Engineer: The target is an NB-ARC domain-containing protein from Triticum: MQTGKDVNNGIMVVAIVGVGGIGKTTLAQKVFNGEAIQGEFSKKIWLSINQNFSDVDLLRRAIIEAGGDAQPPESAKTSLHETLKNTLIDHKTFLVMDDVWNHRAWDDVLKLPLVNAAASGSRVLVTTRDEGVARGVKAIWPYHHVDTLAAEDAWSLLKKQYYVIKRNVRMLPN

The starting minibinder is: MSLKEVKEKLDRLIDRFDELEPIIDDLMKKGMDKSVYQELMIEAQEIYIDLQVLYGRAREIIAAQ

Computed backbone of the complex, before any changes:
Amino acid sequence: MQTGKDVNNGIMVVAIVGVGGIGKTTLAQKVFNGEAIQGEFSKKIWLSINQNFSDVDLLRRAIIEAGGDAQPPESAKTSLHETLKNTLIDHKTFLVMDDVWNHRAWDDVLKLPLVNAAASGSRVLVTTRDEGVARGVKAIWPYHHVDTLAAEDAWSLLKKQYYVIKRNVRMLPN
Amino acid sequence: MSLKEVKEKLDRLIDRFDELEPIIDDLMKKGMDKSVYQELMIEAQEIYIDLQVLYGRAREIIAAQ
């Protein structure tokens, strides 16, 4: 169940947590390219994060992925922030941050431009190996775990979580 | 996307999960190797994430009205 608190200024962050391997990235790719969200978001951004990311480089890549003009590598962080904000203004944006090692990528680099520009209903999907990162970006609980449980336990947990959201969907007004 | 359109997508996702559930349950009960149901499990996981995203959207549309 999602809390009613004003977390991430109303931008819902969903987390996929799992140790190494390809399961979390594969799942994020299926969601990103999938039909279910087609037509819901006017901007879709995929950012592969590494442990030692540069703020400037991350912002420059985000601008390109959002459909903005390539920025010089020597661009100031504040200029890139404004350019990203302007590129995203009034667009409902789906952002994937893949393989996040440190919540700083969200909190210090991408959150403000997205919050200050993107339309209501924008969403972030984070993949990470570290549950502490999911907690740090204030992703909605419960997090989706891959490759951390035996298959039977993973399935039992997924079904339990599914039944909760199924019930919630059925309670939506007509 | 309208509330009606979001709800239709939610319903289709639920229908598909409900279709997958007994199939995955049966394969696991029979002790089949993970490789037999792995793609079905991935699809079920994708459905769950899609439900989270779209359910959040439906709530926002309702709150805006």

Analyst: All structures and outcomes here are computed, and none is measured by experiment.

Engineer: The first variant changes binder Leu3 to Tyr. In helix 1, the leucine only grazes target Pro173. What happens?

Analyst: It is predicted to bind more tightly and becomes the incumbent, the best design so far. Tyrosine rests against Pro173 and hydrogen bonds to its backbone, so extra reach and a polar tip probably make a marginal contact useful.

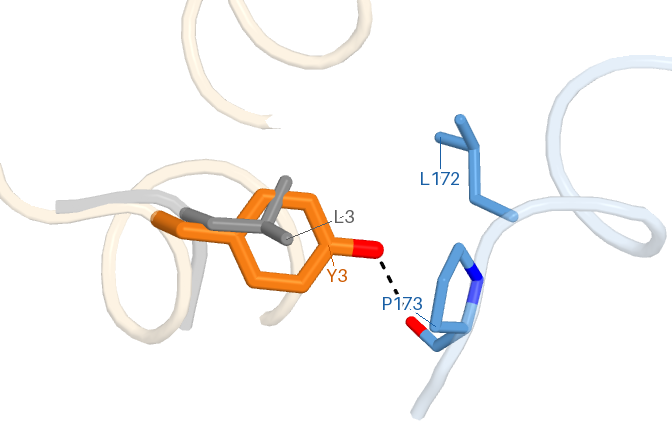
Leu3 to Tyr near target Leu172 and Pro173, with the old side chain gray, the new one orange and target residues blue. These views use one predicted model apiece and draw its polar contacts as dashes; the text counts only contacts that most of the models share.

Engineer: What about Asp25 to Glu with Asp50 to Tyr? In helix 1, Asp25 hydrogen bonds to target Trp155 and forms a salt bridge with Lys159. In helix 2, Asp50 touches target Ala36.

Analyst: Predicted affinity decreases, so the incumbent stays. Glu25 keeps both bonds, while Tyr50 meets target Val31, Ala36, Ile37 and the Lys30 backbone. Binder Leu13, Glu21 and Ala44 lose contacts, suggesting that the larger side chains disturb the fit.

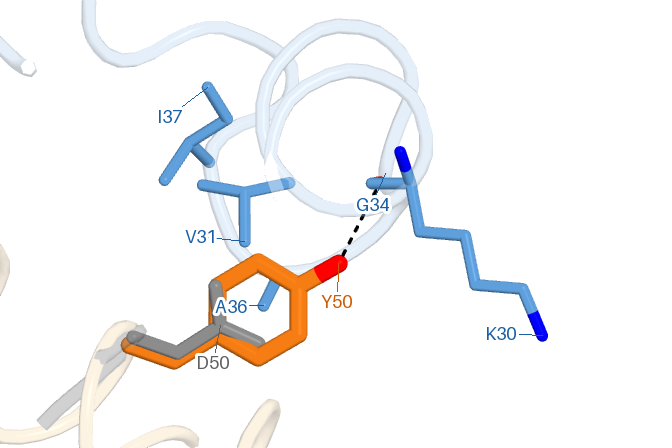
Asp50 to Tyr beside target Lys30, Val31, Ala36 and Ile37.

Engineer: And Lys7 to Arg with Ile14 to Val, both in helix 1? Lys7 contacts target Leu172 and Asn174. Ile14 lies against target Lys166 and Val169, its backbone bonded to Tyr162.

Analyst: Predicted affinity is about the same, and neither is kept. Arg7 hydrogen bonds to the backbone of Val169 and Leu172, while the shorter Val14 no longer reaches Val169. Gains and losses may cancel.

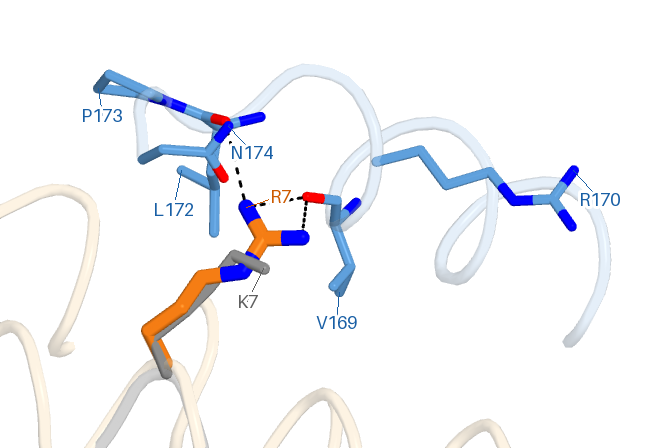
Lys7 to Arg near target Val169, Leu172 and Asn174.

Engineer: Take Phe17 to Tyr with Arg57 to Tyr. Phe17 sits against target Trp155, Leu158 and Tyr162. Arg57, in helix 2, pairs with target Glu40 but lies near the like-charged Lys92.

Analyst: This variant is computed to be neutral, leaving the incumbent in place. Tyr17 keeps the same hydrophobic neighbors. Tyr57 gives up the salt bridge but hydrogen bonds to Lys92, and binder Lys9 pairs with Glu40 instead, plausibly an even trade.

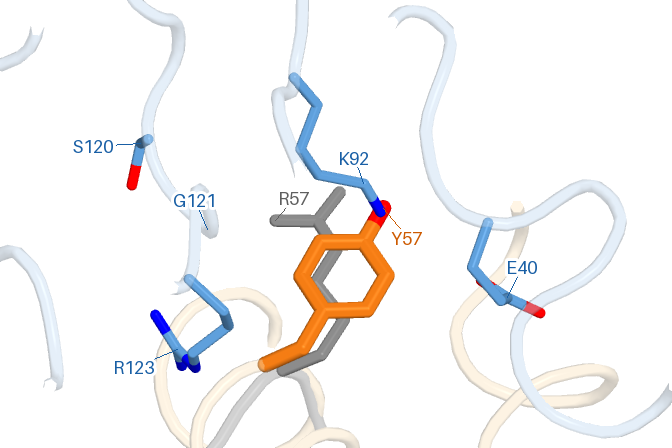
Arg57 to Tyr among target Glu40, Lys92 and Gly121.

Engineer: How does Gly56 to Asp fare? The glycine's backbone, in helix 2, hydrogen bonds to target Arg123.

Analyst: It is predicted to bind more weakly and is dropped, despite salt bridges to target Lys5 and Arg123. Binder Gln45 loses its hydrogen bond to target His144. Fitting a charged side chain where there was none may cost more than the bridges return.

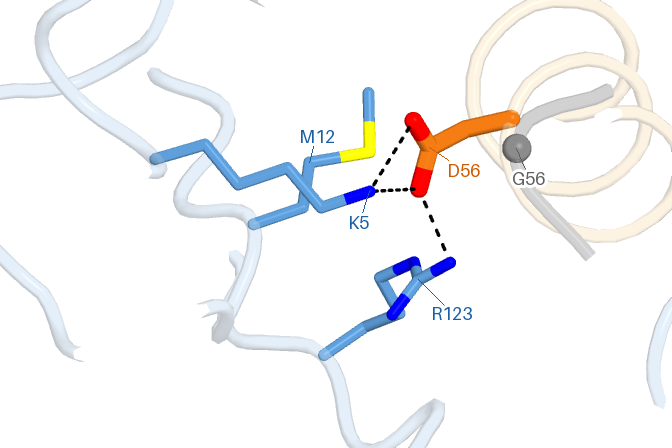
Gly56 to Asp with target Lys5, Met12 and Arg123.

Engineer: Suppose Asp25 to Glu comes with Leu54 to Met. Asp25 holds target Trp155 and Lys159, and Leu54, in helix 2, touches target Ala36.

Analyst: The pair is computed to be unfavorable and is set aside. Glu25 again keeps its bonds, and Met54 shifts to target Ile37. Both Glu25 variants lose ground, which casts suspicion on the longer acid, but neither isolates it.

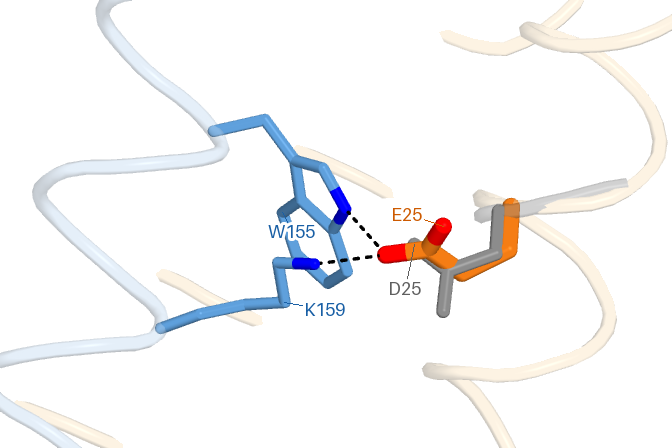
Asp25 to Glu beside target Trp155 and Lys159.

Engineer: What of Met1 to Tyr with Tyr55 to Phe? The terminal Met1 touches target Glu40. Tyr55, in helix 2, lies along target Ile165, Asn168, Val169 and Leu172.

Analyst: Predicted affinity hardly moves, so the incumbent stands. Tyr1 hydrogen bonds to the backbone of target Gly39, while binder Lys9 loses nearby bonds. Phe55 retains the tyrosine's neighbors, suggesting that the ring matters more than its hydroxyl.

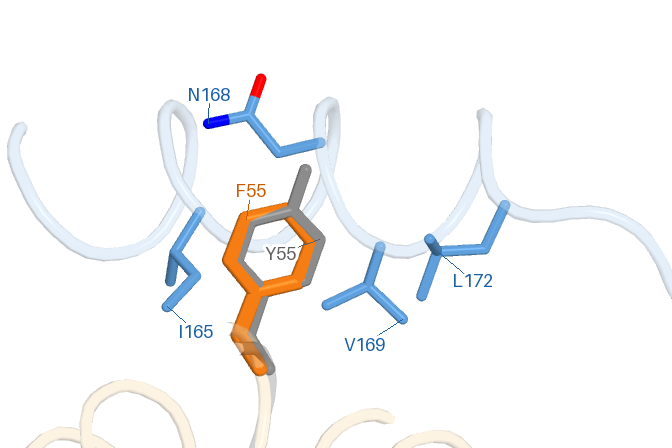
Tyr55 to Phe against target Ile165, Asn168, Val169 and Leu172.

Engineer: And Leu13 to Tyr with Arg59 to Leu? Leu13 meets target Ala36 from helix 1, and Arg59 meets target Gln2 from helix 2.

Analyst: There is no clear change in predicted affinity, and neither is adopted. Tyr13 hydrogen bonds to the Ala36 backbone as binder Lys9 loses its own bond there, so one may simply replace the other. Leu59 only skims the target.

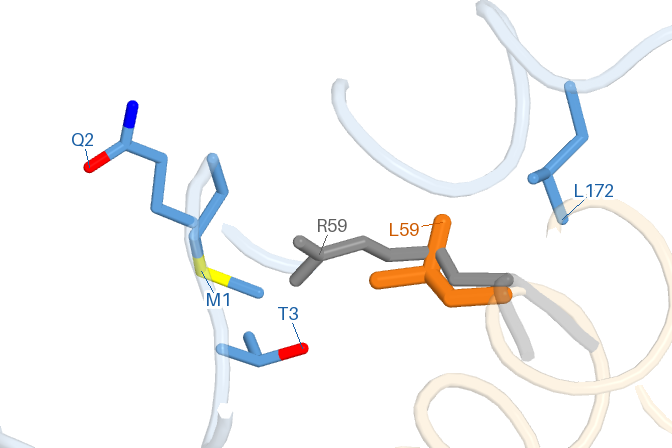
Arg59 to Leu near target Met1, Gln2 and Leu172.

Engineer: Consider Glu46 to Ala with Ile49 to Met, in the middle of helix 2. Glu46 touches target Lys30, and Ile49 touches target Val31 and His144.

Analyst: Predicted affinity increases, and both substitutions enter the incumbent. Ala46 still meets Lys30. Met49 keeps the old contacts and extends to target Ile16, Leu27 and Leu125, while binder Lys34 gains a salt bridge to target Asp147. A flexible nonpolar chain plausibly fills this hydrophobic pocket better, though the credit belongs to the pair.

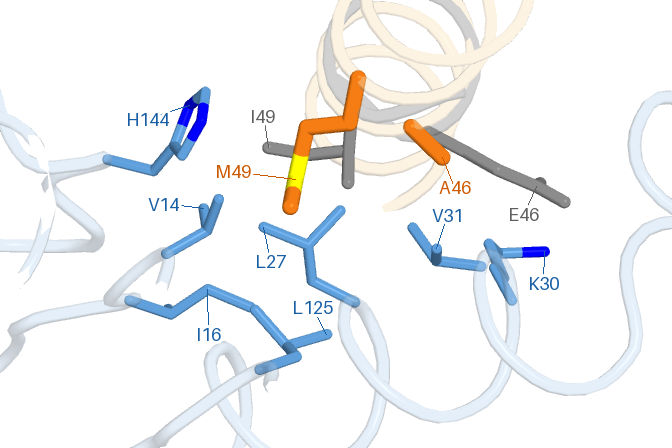
Ile49 to Met and Glu46 to Ala among target Ile16, Leu27, Lys30, Val31, Leu125 and His144.

Engineer: What about Ala46 to Leu with Asp50 to Val? They currently touch target Lys30 and Ala36, respectively.

Analyst: That variant is predicted to bind far more weakly and is discarded. Leu46 adds contacts with target Leu27 and Val31, but Val50 makes only glancing ones. Leucine may crowd the site, or valine may suit the helix and nearby target backbone poorly.

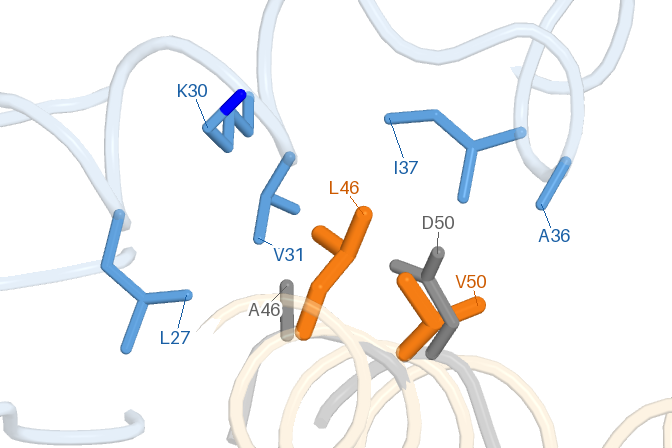
Ala46 to Leu and Asp50 to Val near target Leu27, Lys30, Val31 and Ala36.

Engineer: How about Met28 to Ser alone? Late in helix 1, the methionine covers target Ala151, Glu152 and Trp155.

Analyst: Predicted affinity decreases sharply, so methionine stays. Serine only brushes Trp155, and binder Lys34 and Ile42 lose contacts too. The long nonpolar side chain probably anchors this end of the binder.

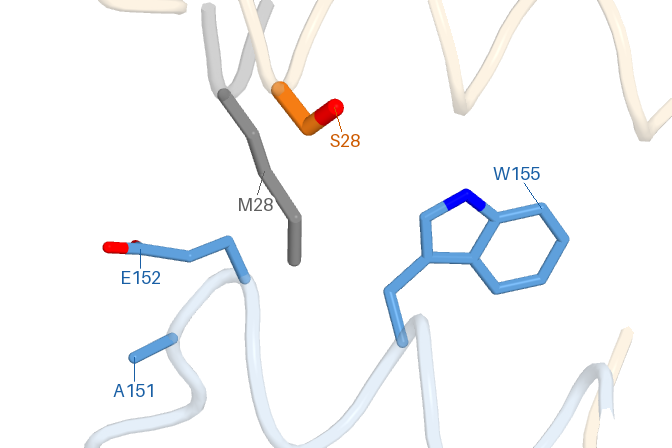
Met28 to Ser beside target Ala151, Glu152 and Trp155.

Engineer: And Lys34 to Arg? Early in helix 2, the lysine makes that salt bridge to target Asp147.

Analyst: The substitution is computed to make little difference and is not kept. Arginine exchanges the bridge for a hydrogen bond to the backbone of target Leu149 and contact with Ala151, so the bridge appears replaceable.

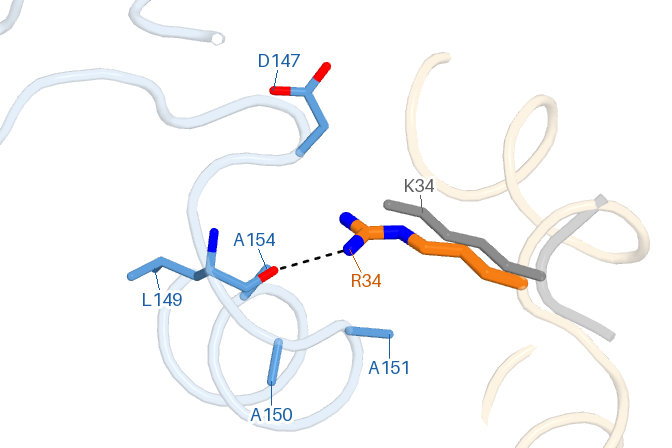
Lys34 to Arg near target Asp147, Leu149 and Ala151.

Engineer: What does Lys34 to Pro do, starting from the same bridge?

Analyst: It is predicted to bind more weakly, and lysine remains. Proline also touches target Ala151 but, unlike arginine, offers no polar bond in place of the bridge. That, or its constrained backbone, may explain the difference.

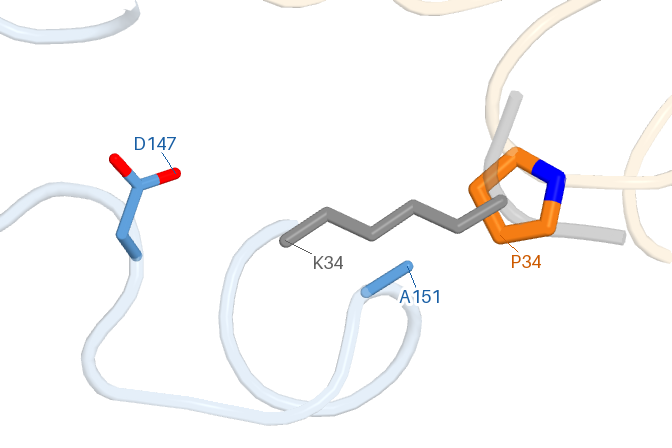
Lys34 to Pro with target Asp147 and Ala151.

Engineer: Take Glu39 to Asp with Met41 to Trp, both in helix 2. Glu39 has no lasting target contact, and Met41 rests on target Trp155.

Analyst: Together they are computed to be unfavorable, so the incumbent holds. Asp39 also makes no lasting contact. Trp41 adds target Ala154 and Leu158, but binder Lys34, Tyr37 and Ile42 lose contacts. The bulky ring may displace its neighbors, though aspartate could also destabilize the helix.

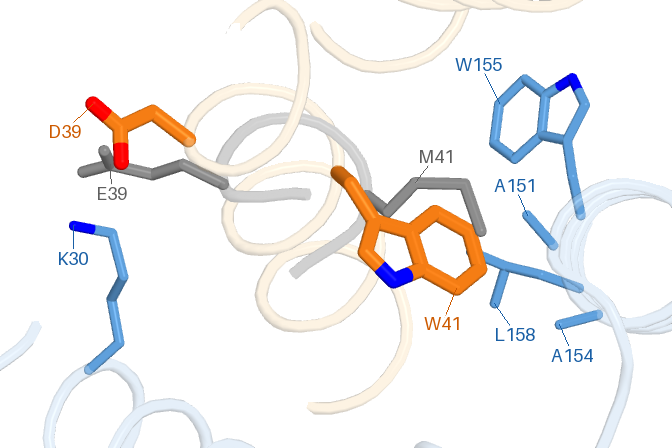
Met41 to Trp and Glu39 to Asp with target Lys30, Ala154, Trp155 and Leu158.

Engineer: What about Leu54 to Phe with Glu60 to Asp? Leu54 now contacts target Ala36 and Ile37, while Glu60, late in helix 2, just reaches target Lys92.

Analyst: A large decrease in affinity is predicted, and both are dropped. Phe54 trades Ile37 for target Glu40, Asp60 loses touch, and binder Lys9 and Leu13 leave Ala36. The ring may fit poorly there, but its effect is not isolated.

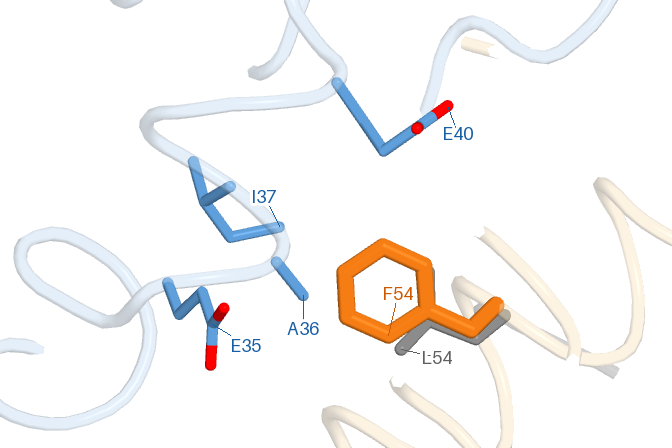
Leu54 to Phe beside target Ala36, Ile37 and Glu40.

Engineer: And Glu21 to Met? In helix 1, the glutamate lies against target Trp155, Lys159 and Tyr163, hydrogen bonding to that tyrosine.

Analyst: Predicted affinity is essentially unchanged, so glutamate stays. Methionine keeps those neighbors and adds target Tyr162. Nonpolar contact seems to make up for the lost hydrogen bond.

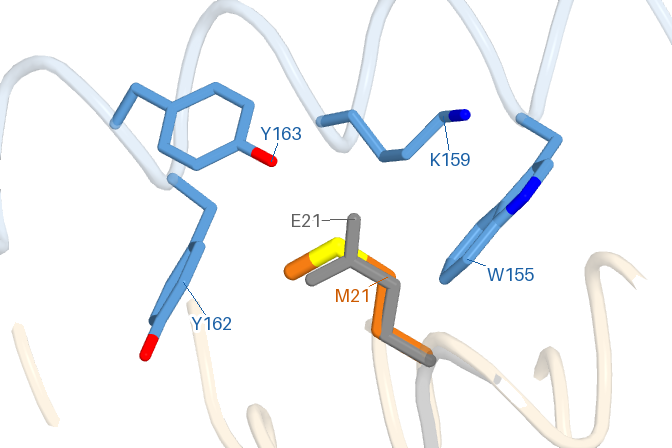
Glu21 to Met among target Trp155, Lys159, Tyr162 and Tyr163.

Engineer: How does Tyr37 to Ala with Gln52 to Glu fare? From helix 2, Tyr37 touches target Ala151, while Gln52 touches target Ile165 and hydrogen bonds to His144.

Analyst: It is predicted to bind about as tightly as the incumbent, which stays. Ala37 loses contact and Glu52 retains only Ile165. New salt bridges from binder Lys9 and Arg12 to target Glu35 may compensate.

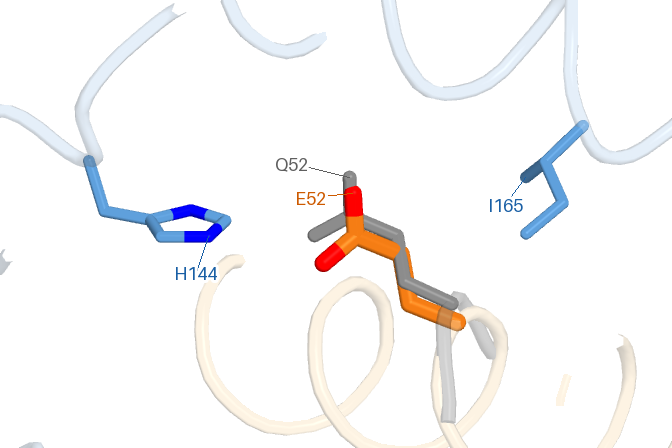
Gln52 to Glu near target His144 and Ile165.

Engineer: What about Asp50 to Gln alone, where the aspartate touches target Ala36?

Analyst: This is computed to be favorable and becomes the incumbent. Glutamine reaches target Val31 as well as Ala36, and binder Glu60 pairs with target Arg123, though some other contacts lapse. A flexible, uncharged polar chain may suit this mix of nonpolar surface and backbone better than a short acid. It may also fit more easily than tyrosine or valine, although those came with other substitutions.

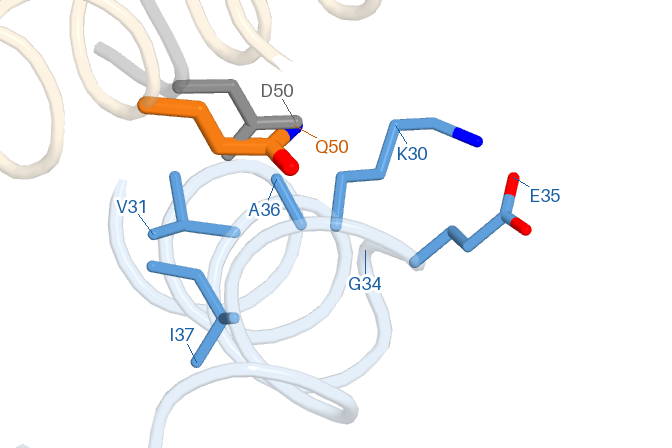
Asp50 to Gln beside target Val31, Gly34, Glu35 and Ala36.

Engineer: And Leu10 to Ile with Tyr37 to Trp? Leu10 touches target Val169 from helix 1, and Tyr37 touches target Ala151.

Analyst: The variant is predicted to bind more tightly, and both are kept. Each retains its partner, while binder Lys7, Met41 and Gln50 gain contacts and Ile14, Met28 and Ala44 lose some. The contacts do not explain the gain or show which substitution supplies it.

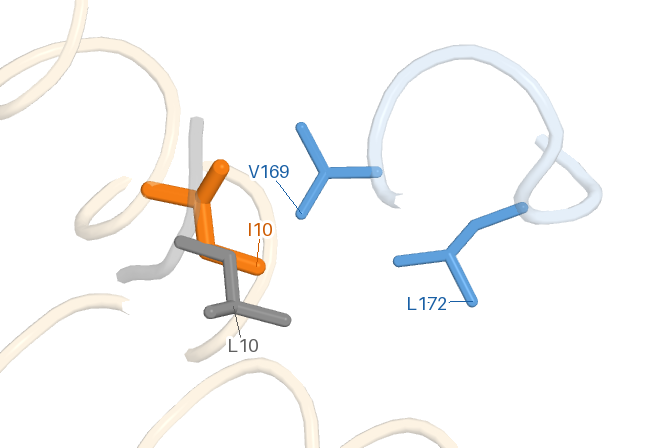
Leu10 to Ile near target Val169 and Leu172.

Engineer: Which design is best overall?

Analyst: That last one, with a confidently modelled interface and far higher predicted affinity than the start. It carries Leu3 to Tyr, Leu10 to Ile, Tyr37 to Trp, Glu46 to Ala, Ile49 to Met and Asp50 to Gln: MSYKEVKEKIDRLIDRFDELEPIIDDLMKKGMDKSVWQELMIEAQAIYMQLQVLYGRAREIIAAQ

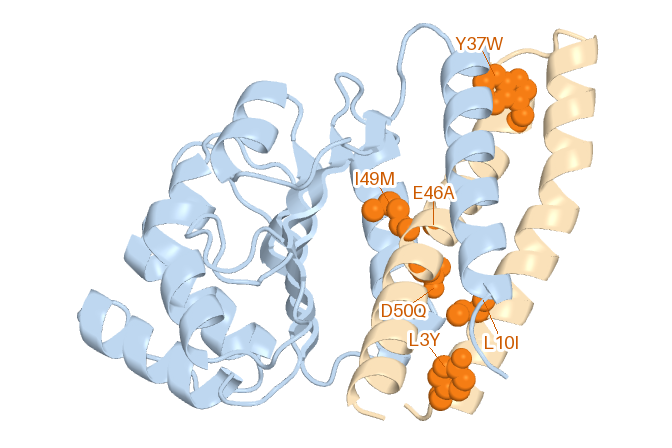
The final complex, with the target pale blue, the binder pale orange and side chains that differ from the start as orange spheres.

Engineer: What does this target want from a binder?

Analyst: The predictions favor nonpolar coverage of the target helix bearing Trp155 and Tyr162, with an aromatic ring at binder position 17, methionine at 41 and especially a long nonpolar side chain at 28. Binder Asp18 and Asp25 add salt bridges to target Lys166 and Lys159. Farther along, they favor a ring at binder 55 against target Ile165 and Val169, and tyrosine at 3 against target Pro173. Binder Ile10 and Trp37 are supported as a pair.

Around target Leu27 and Val31, the predictions favor a flexible hydrophobic residue at binder 49 together with a small one at 46. They also favor neutral, polar glutamine at 50, which in the final model hydrogen bonds to the backbone of target Glu35 and Ala36.

They argue against serine at binder 28, proline at 34 and aspartate at 56. Less certainly, because the evidence comes from pairs, they disfavor larger residues at 25, 41 and 54, leucine at 46, and tyrosine or valine at 50. Extra contacts or salt bridges alone do not ensure higher predicted affinity.